Client: What is the starting design, and how does it sit?

Consultant: It is a nanobody against a secreted protein or lipoprotein from Amycolatopsis, possibly just one domain of it.

Target: MTHHSTRFALAALATATGLGLSVSACSTHDSAAPTSSTPAPPPDPGTTTASPSDIAKQKATAAYLDMWEDVANVATTSDWQSPRLADHATGDALSVLSRQMYADHYNGLITKGKPVNTPVVQSVDSQDAPKTVMIRDCSDASNWLKYRADNGQLVDNESGGKHLITAEVKLAVDGAWRVTRFAIEGIGSC

Starting nanobody: QVQLVESGGGLVQAGGSLRLSCAASGSLTNIKFMGWYRQAPGKQRELVAAIFKSGKIPYADSVKGRFTISRDNAKNTVYLQMNSLKPGDTAVYYCNLLLSANNYVLDYWGQGTQVTVSS

In silico complex, binder last:
């Protein structure tokens, strides 16, 4: 998913929607079909034009996934001062991620691999001017493994099981979507 | 799941002492650290002292030599002994506990206890 470039290009435009309405306005009662084209059955009510809330869901989901990618990358050294932790996180989310790295740094630990996140949008605060998206994610961290930094020895792994994560993602004043807070429940919570 | 109960805050004259405690209860496996943060009015929350799983105990520079953090493992309680208090130590003090579960962090905070140091 090459969301960095695709998202920007597409979000700016698809609009195809144009539809707007043209088709509906003019064509509705002239069923004389366009020559050689057979109209498709009526599409689902949602046209292809992305609404503001659809764009927000897409961008917030991407920011959420990018945050966990940032975390996985920084965790390979447990560099709690890395500015990359703030690329997609702020507020309470950034605080807990920094404290996680700080703790691992002082405990002599690094982490390799990354979690598998399957986020689903739970809600959006507005259809017309969305600024907050809530995400729910049943996450699998079974291949995200901890090692001693000094000798590379694998540290005890907990049993499998998945973790429910709930996250708040907000549009910041600089135009970027960032995770502002999240909560992770214990093993087997989903 | 996990509950943190703080106590020991209050009003004290400059030069005095207070001892904060934070008792943790619930499912307390694989503790990454327990420690104290503080937030003065208009300031960002800052680390005061922590005890890491490794046994390392960092202190903020502003409290070194005056504050001592300790832990009673049998009670899952961490203490902050605050001596030689200064008006600049006035803040809400928060207990923080980080647990690890499958390399995710589970983050718990107390409700905070006010410390006020008067001249």
């Amino acid at each position: 998913m090459t969301h960095h470039s695709t998202r920007f290009a597409l979000a700016a435009l698809a609009t195809a929607t144009g539809l707007g309405l043209s088709v509906s306005a003019c064509s509705t009662h002239d069923s004389a079909a366009p020559t050689s084209s057979t109209p498709a059955p009526p599409p689902d009510p949602g046209t292809t034009t992305a609404s503001p809330s659809d764009i927000a869901k897409q961008k917030a989901t991407a920011a959420y996934l990018d945050m966990w990618e940032d975390v996985a990358n920084v965790a390979t050294t447990s560099d709690w001062q890395s500015p990359r932790l703030a690329d997609h996180a702020t507020g309470d989310a950034l605080s807990v991620l920094s404290r996680q790295m700080y703790a691992d740094h002082y405990n002599g630990l690094i982490t390799k691999g990354k979690p598998v996140n399957t986020p689903v949008v739970q809600s959006v605060d507005s259809q017309d001017a969305p600024k907050t998206v809530m995400i729910r994610d049943c996450s699998d961290a079974s291949n995200w493994l901890k090692y001693r930094a000094d000798n590379g020895q694998l540290v005890d792994n907990e049993s499998g099981g998945k973790h429910l994560i709930t996250a708040e993602v907000k549009l910041a004043v600089d135009g970027a979507w960032r995770v502002t807070r999240f909560a992770i429940e214990g093993i087997g919570s989903c | 799941q996990v509950q943190l109960v703080e106590s020991g805050g209050g009003l004290v004259q400059a030069g005095g002492s207070l001892r904060l405690s934070c008792a943790a209860s619930g499912s307390l496996t694989n503790i990454k650290f327990m420690g104290w943060y503080r937030q003065a009015p208009g300031k960002q929350r800052e680390l005061v002292a922590a005890i890491f799983k490794s046994g390392k105990i960092p202190y903020a520079d502003s409290v070194k030599g005056r504050f001592t953090i300790s832990r009673d493992n049998a009670k899952n309680t961490v203490y902050l002994q605050m001596n030689s208090l200064k008006p600049g130590d006035t803040a809400v003090y928060y207990c923080n506990l980080l647990l690890s579960a499958n390399n995710y962090v589970l983050d718990y905070w107390g409700q905070g206890t006010q410390v006020t140091v008067s001249s």

Numbering runs sequentially along each chain, with no antibody scheme. All structures and verdicts on binding are computed predictions, not measurements. CDR3 sets its Y104 in a target pocket that includes W68, W144 and I184. CDR1 and CDR2 meet the target helix around A103 and N107, while framework and CDR3 residues surround target R99.

Client: What does N to G at position 103 do?

Consultant: This CDR3 asparagine touches target T111, hydrogen-bonds to W144 and K146, and reaches Q100 through its backbone. The design ranks higher and becomes the template. The pose shifts, and glycine keeps the Q100 bond while pairing backbone to backbone with W144. Having no side chain may let the loop settle closer.

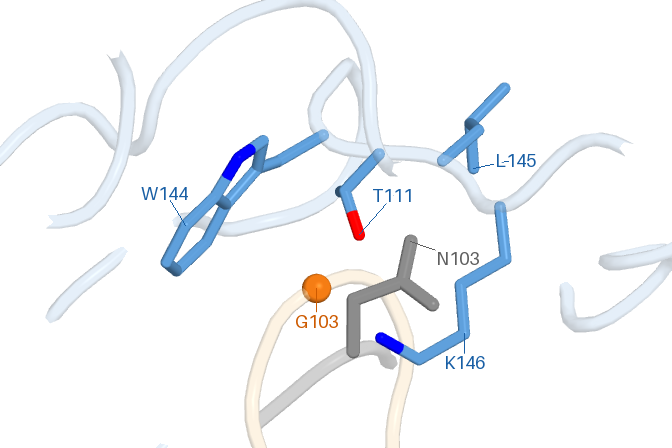
N to G at position 103 near target T111, W144 and K146, with the old side chain gray, the new orange and the target blue. The close-ups each come from a single predicted structure, whose polar contacts are dashed; only those that persist from model to model count as bonds in the text.

Client: And Y to M at position 104, with L to A at position 106?

Consultant: The tyrosine fills the pocket and hydrogen-bonds to target N117 and S139, while the leucine rests on target I184. The pair ranks far lower, and no reliable pose emerges. Losing the ring and hydroxyl is the likelier cause, but the swaps are not separated.

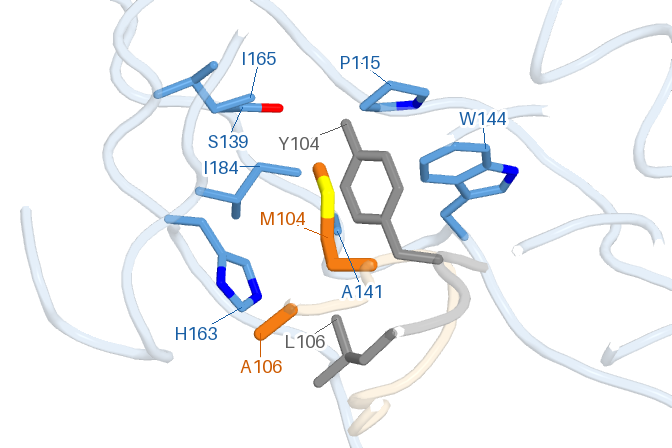
Y to M at position 104 and L to A at position 106, by target W144, H163 and I184.

Client: What about N to W at position 96?

Consultant: In the template, this CDR3 asparagine only grazes target R99. The swap is predicted to be very harmful. Tryptophan lies against R99, but binder G103 loses its bond to target Q100, so the bulk may displace the loop.

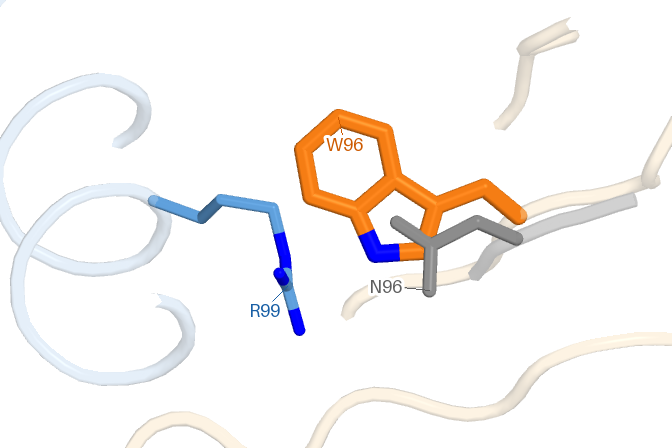
N to W at position 96, beside target R99.

Client: How about K to I at position 32, with N to G at position 102?

Consultant: The CDR1 lysine bonds through its backbone to target N107. The CDR3 asparagine touches target A141 and makes a backbone bond to E158. This design is superior by the score, so both swaps enter the template. Isoleucine keeps the N107 bond and leans on target A103, while glycine only brushes the surface near target W144 and S159. A nonpolar contact or a freer loop could explain the gain; neither swap can be credited alone.

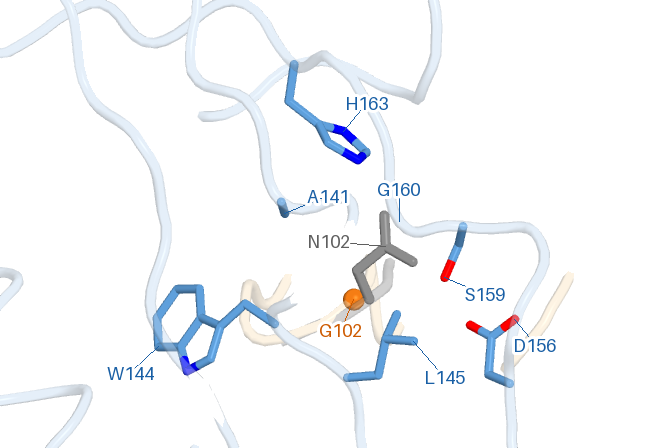
N to G at position 102, near target A141, W144 and S159.

Client: What happens with L to R at position 98?

Consultant: This CDR3 leucine lies along target R99. The design ranks much lower. Arginine still touches R99 but puts positive charge beside positive charge, and binder D107 loses touch with target V96. Repulsion and extra length probably both contribute.

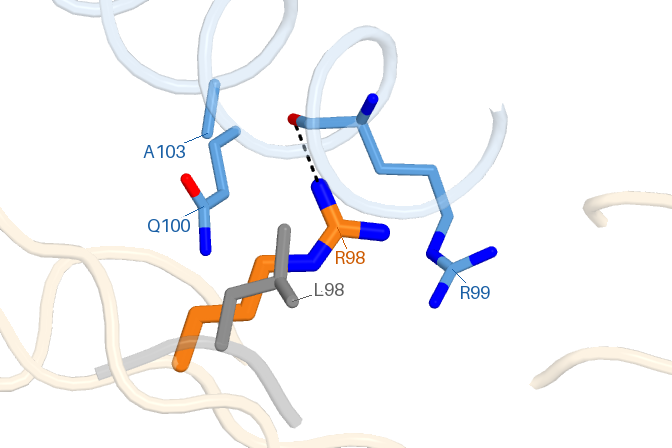
L to R at position 98, near target R99, Q100 and A103.

Client: And L to V at position 98, with L to W at position 106?

Consultant: The leucines contact target R99 and I184, respectively. The result is far inferior by the score. Valine hardly reaches R99. Tryptophan touches target H163 and I184 and bonds to the I184 backbone, but binder Y104 loses its bond to target N117. Either a gap at R99 or crowding beside the pocket could be responsible.

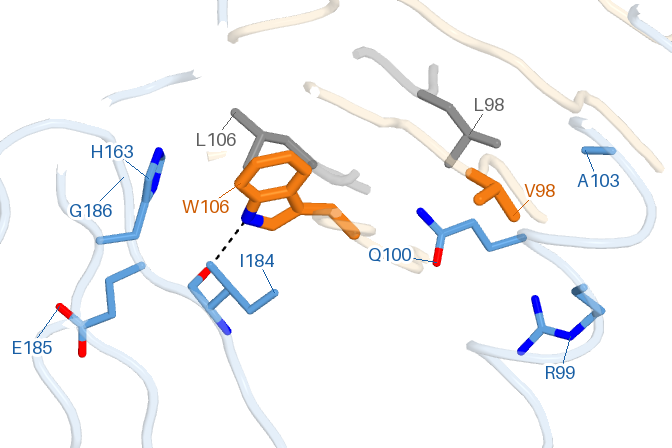
L to V at position 98 and L to W at position 106, with target R99, H163 and I184.

Client: What of S to T at position 54, with D to S at position 107?

Consultant: The CDR2 serine hydrogen-bonds to target Y106 and N107. The CDR3 aspartate touches target V96 and forms a salt bridge with R99. Together the swaps are predicted to be strongly harmful. Threonine preserves the old contacts, whereas the new serine makes no lasting ones, which suggests the missing salt bridge as the cause without proving it.

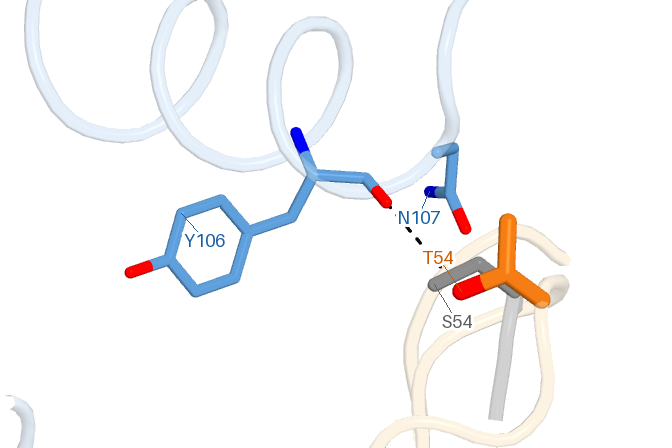
S to T at position 54, beside target Y106 and N107.

Client: How does N to R at position 30 fare?

Consultant: This CDR1 asparagine has no stable target contact in the template. The swap is predicted to be harmless but no help, so the template stays. Arginine forms salt bridges with target D156 and E158, perhaps too exposed to water to add much.

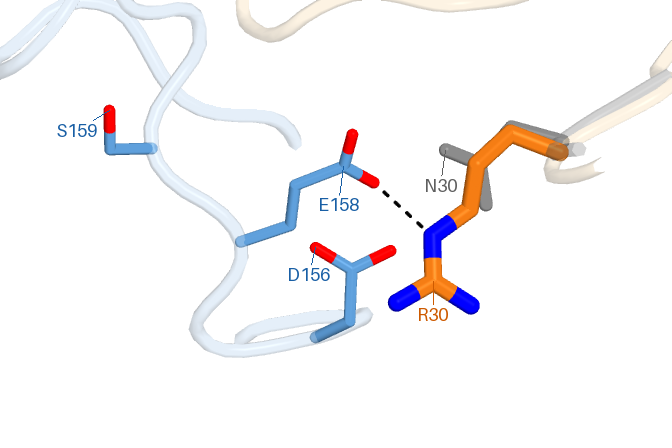
N to R at position 30, near target D156 and E158.

Client: And G to L at position 103?

Consultant: The glycine makes backbone bonds to target Q100 and W144. Leucine ranks far lower. It keeps the Q100 bond and touches target T111 and W144, but the backbone pairing with W144 disappears. As with asparagine, a side chain here seems to hold the loop away.

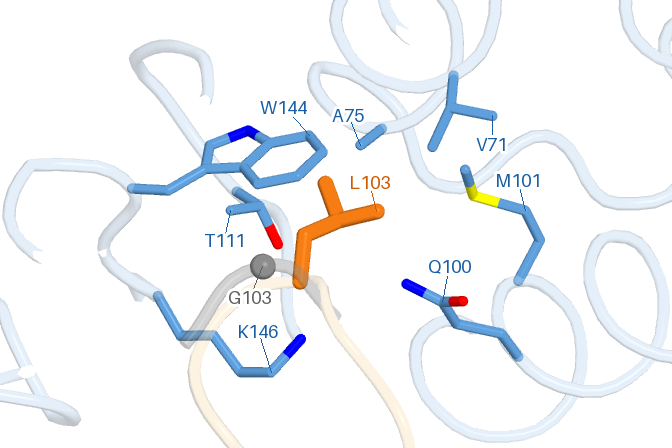
G to L at position 103, among target Q100, T111, W144 and K146.

Client: What about V to M at position 105?

Consultant: This CDR3 valine sits against target Q100. The design is inferior by the score. Methionine extends to target D104 and gains a backbone bond to Q100, while binder G103 loses its own and binder L98 leaves target R99. The longer side chain may unsettle the loop.

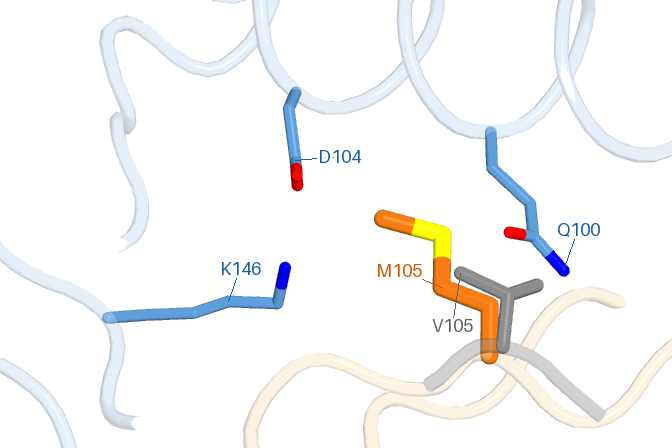
V to M at position 105, near target Q100, D104 and K146.

Client: And N to Y at position 96?

Consultant: The asparagine is still only just within reach of target R99. Tyrosine ranks lower, though less severely than tryptophan. It touches and hydrogen-bonds to R99, but binder L98 loses that contact. Large rings here seem to disturb their neighbors.

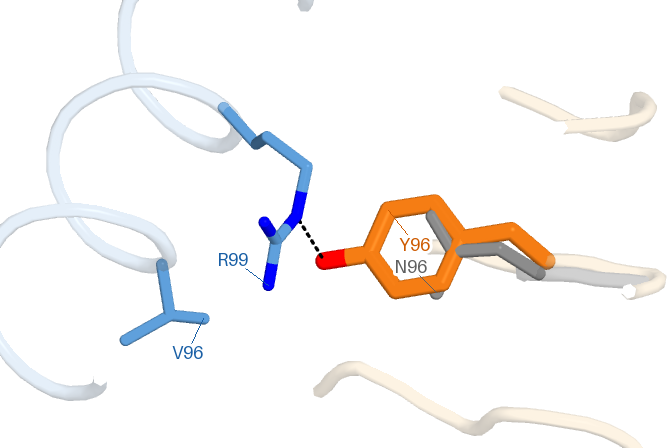
N to Y at position 96, beside target V96 and R99.

Client: What does P to N at position 58 do?

Consultant: This CDR2 proline makes no consistent target contact. The swap is predicted to be helpful and joins the template. Asparagine hydrogen-bonds to target Y102 and touches Y106, while binder F33 gains contact with target Y102 and A103. A small polar group appears to suit these tyrosines, and removing proline may also free the backbone.

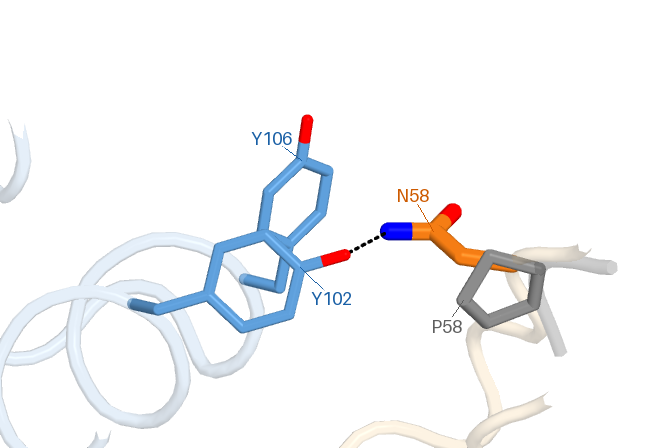
P to N at position 58, beside target Y102 and Y106.

Client: How about F to I at position 52?

Consultant: This CDR2 ring covers target Y102, A103 and Y106. The design ranks lower. Isoleucine touches the same residues, but the pose shifts, binder F33 leaves target Y102 and A103, and binder I32 loses its bond to target N107. The flat ring probably seats the helix better.

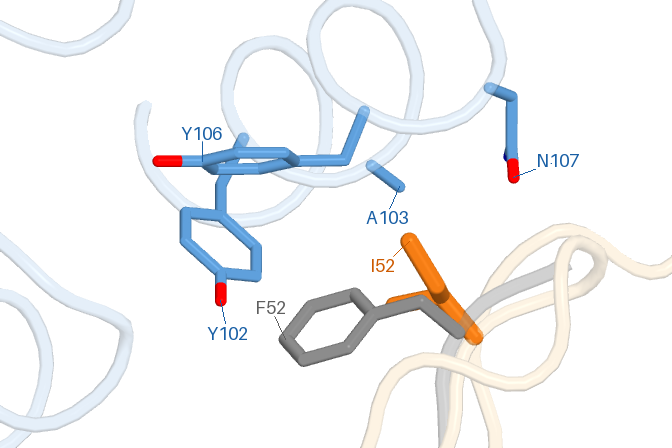
F to I at position 52 near target Y102, A103 and Y106, with the old binder overlaid on the new pose.

Client: And S to Y at position 54?

Consultant: The serine bonds to the backbone of target Y106 and, through its own backbone, to N107. The design ranks about level, leaving the template unchanged. Tyrosine gives up those bonds and lies against target N107 and L109, apparently an even trade.

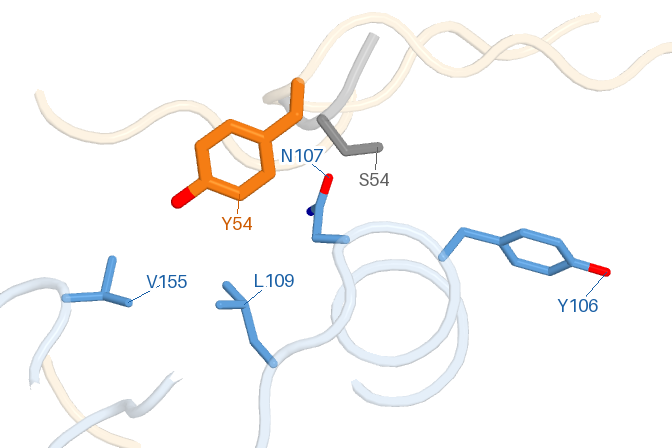
S to Y at position 54, near target Y106, N107 and L109.

Client: What about N to I at position 58, with L to Y at position 98?

Consultant: The asparagine bonds to target Y102 and touches Y106, and the leucine flanks target R99. By the score, the pair is far inferior. Isoleucine touches Y102 without the bond. Tyrosine bonds to R99 and reaches target A103, while binder I32 and F33 lose contact with A103. The lost bond, crowding, or both may be to blame.

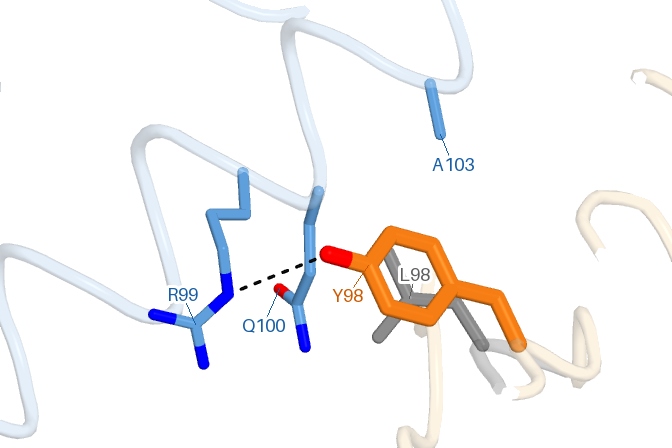
L to Y at position 98, near target R99, Q100 and A103.

Client: Which design is best overall?

Consultant: The one with K to I at position 32, P to N at position 58, N to G at position 102 and N to G at position 103. It ranks far higher than the start, with a confidently predicted interface.

Its sequence: QVQLVESGGGLVQAGGSLRLSCAASGSLTNIIFMGWYRQAPGKQRELVAAIFKSGKINYADSVKGRFTISRDNAKNTVYLQMNSLKPGDTAVYYCNLLLSAGGYVLDYWGQGTQVTVSS

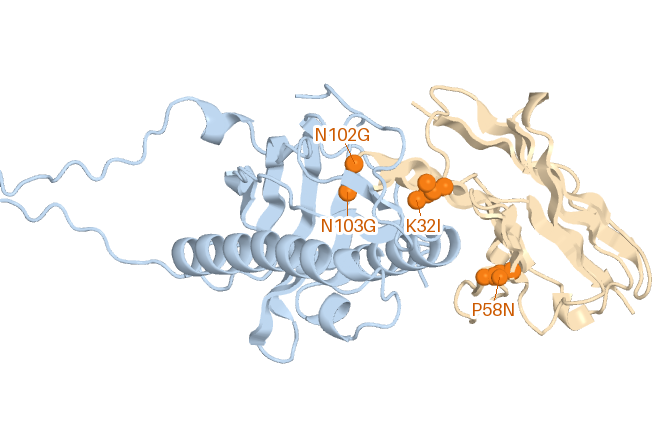
The whole final complex, target pale blue and binder pale orange, with side chains that differ from the start as orange spheres.

Client: So what does this target want from a binder?

Consultant: The predictions favor glycine at binder position 103, bonding through its backbone to target Q100 and W144, and compact valine at 105. Against the target's Y102 and Y106, they favor an aromatic ring at binder position 52 and hydrogen-bonding asparagine at 58.

With less certainty, because these were changed only in pairs, they favor tyrosine at 104 in the pocket, leucine at 106 beside it, an acid at 107 facing target R99, and isoleucine at 32 together with glycine at 102. Leucine suits position 98, while 30 and 54 tolerate the larger residues tried without gain.

They disfavor large rings at 96, positive charge at 98, and added bulk at 103 or 105. In CDR3, new contacts repeatedly fail to make up for the ones they disturb.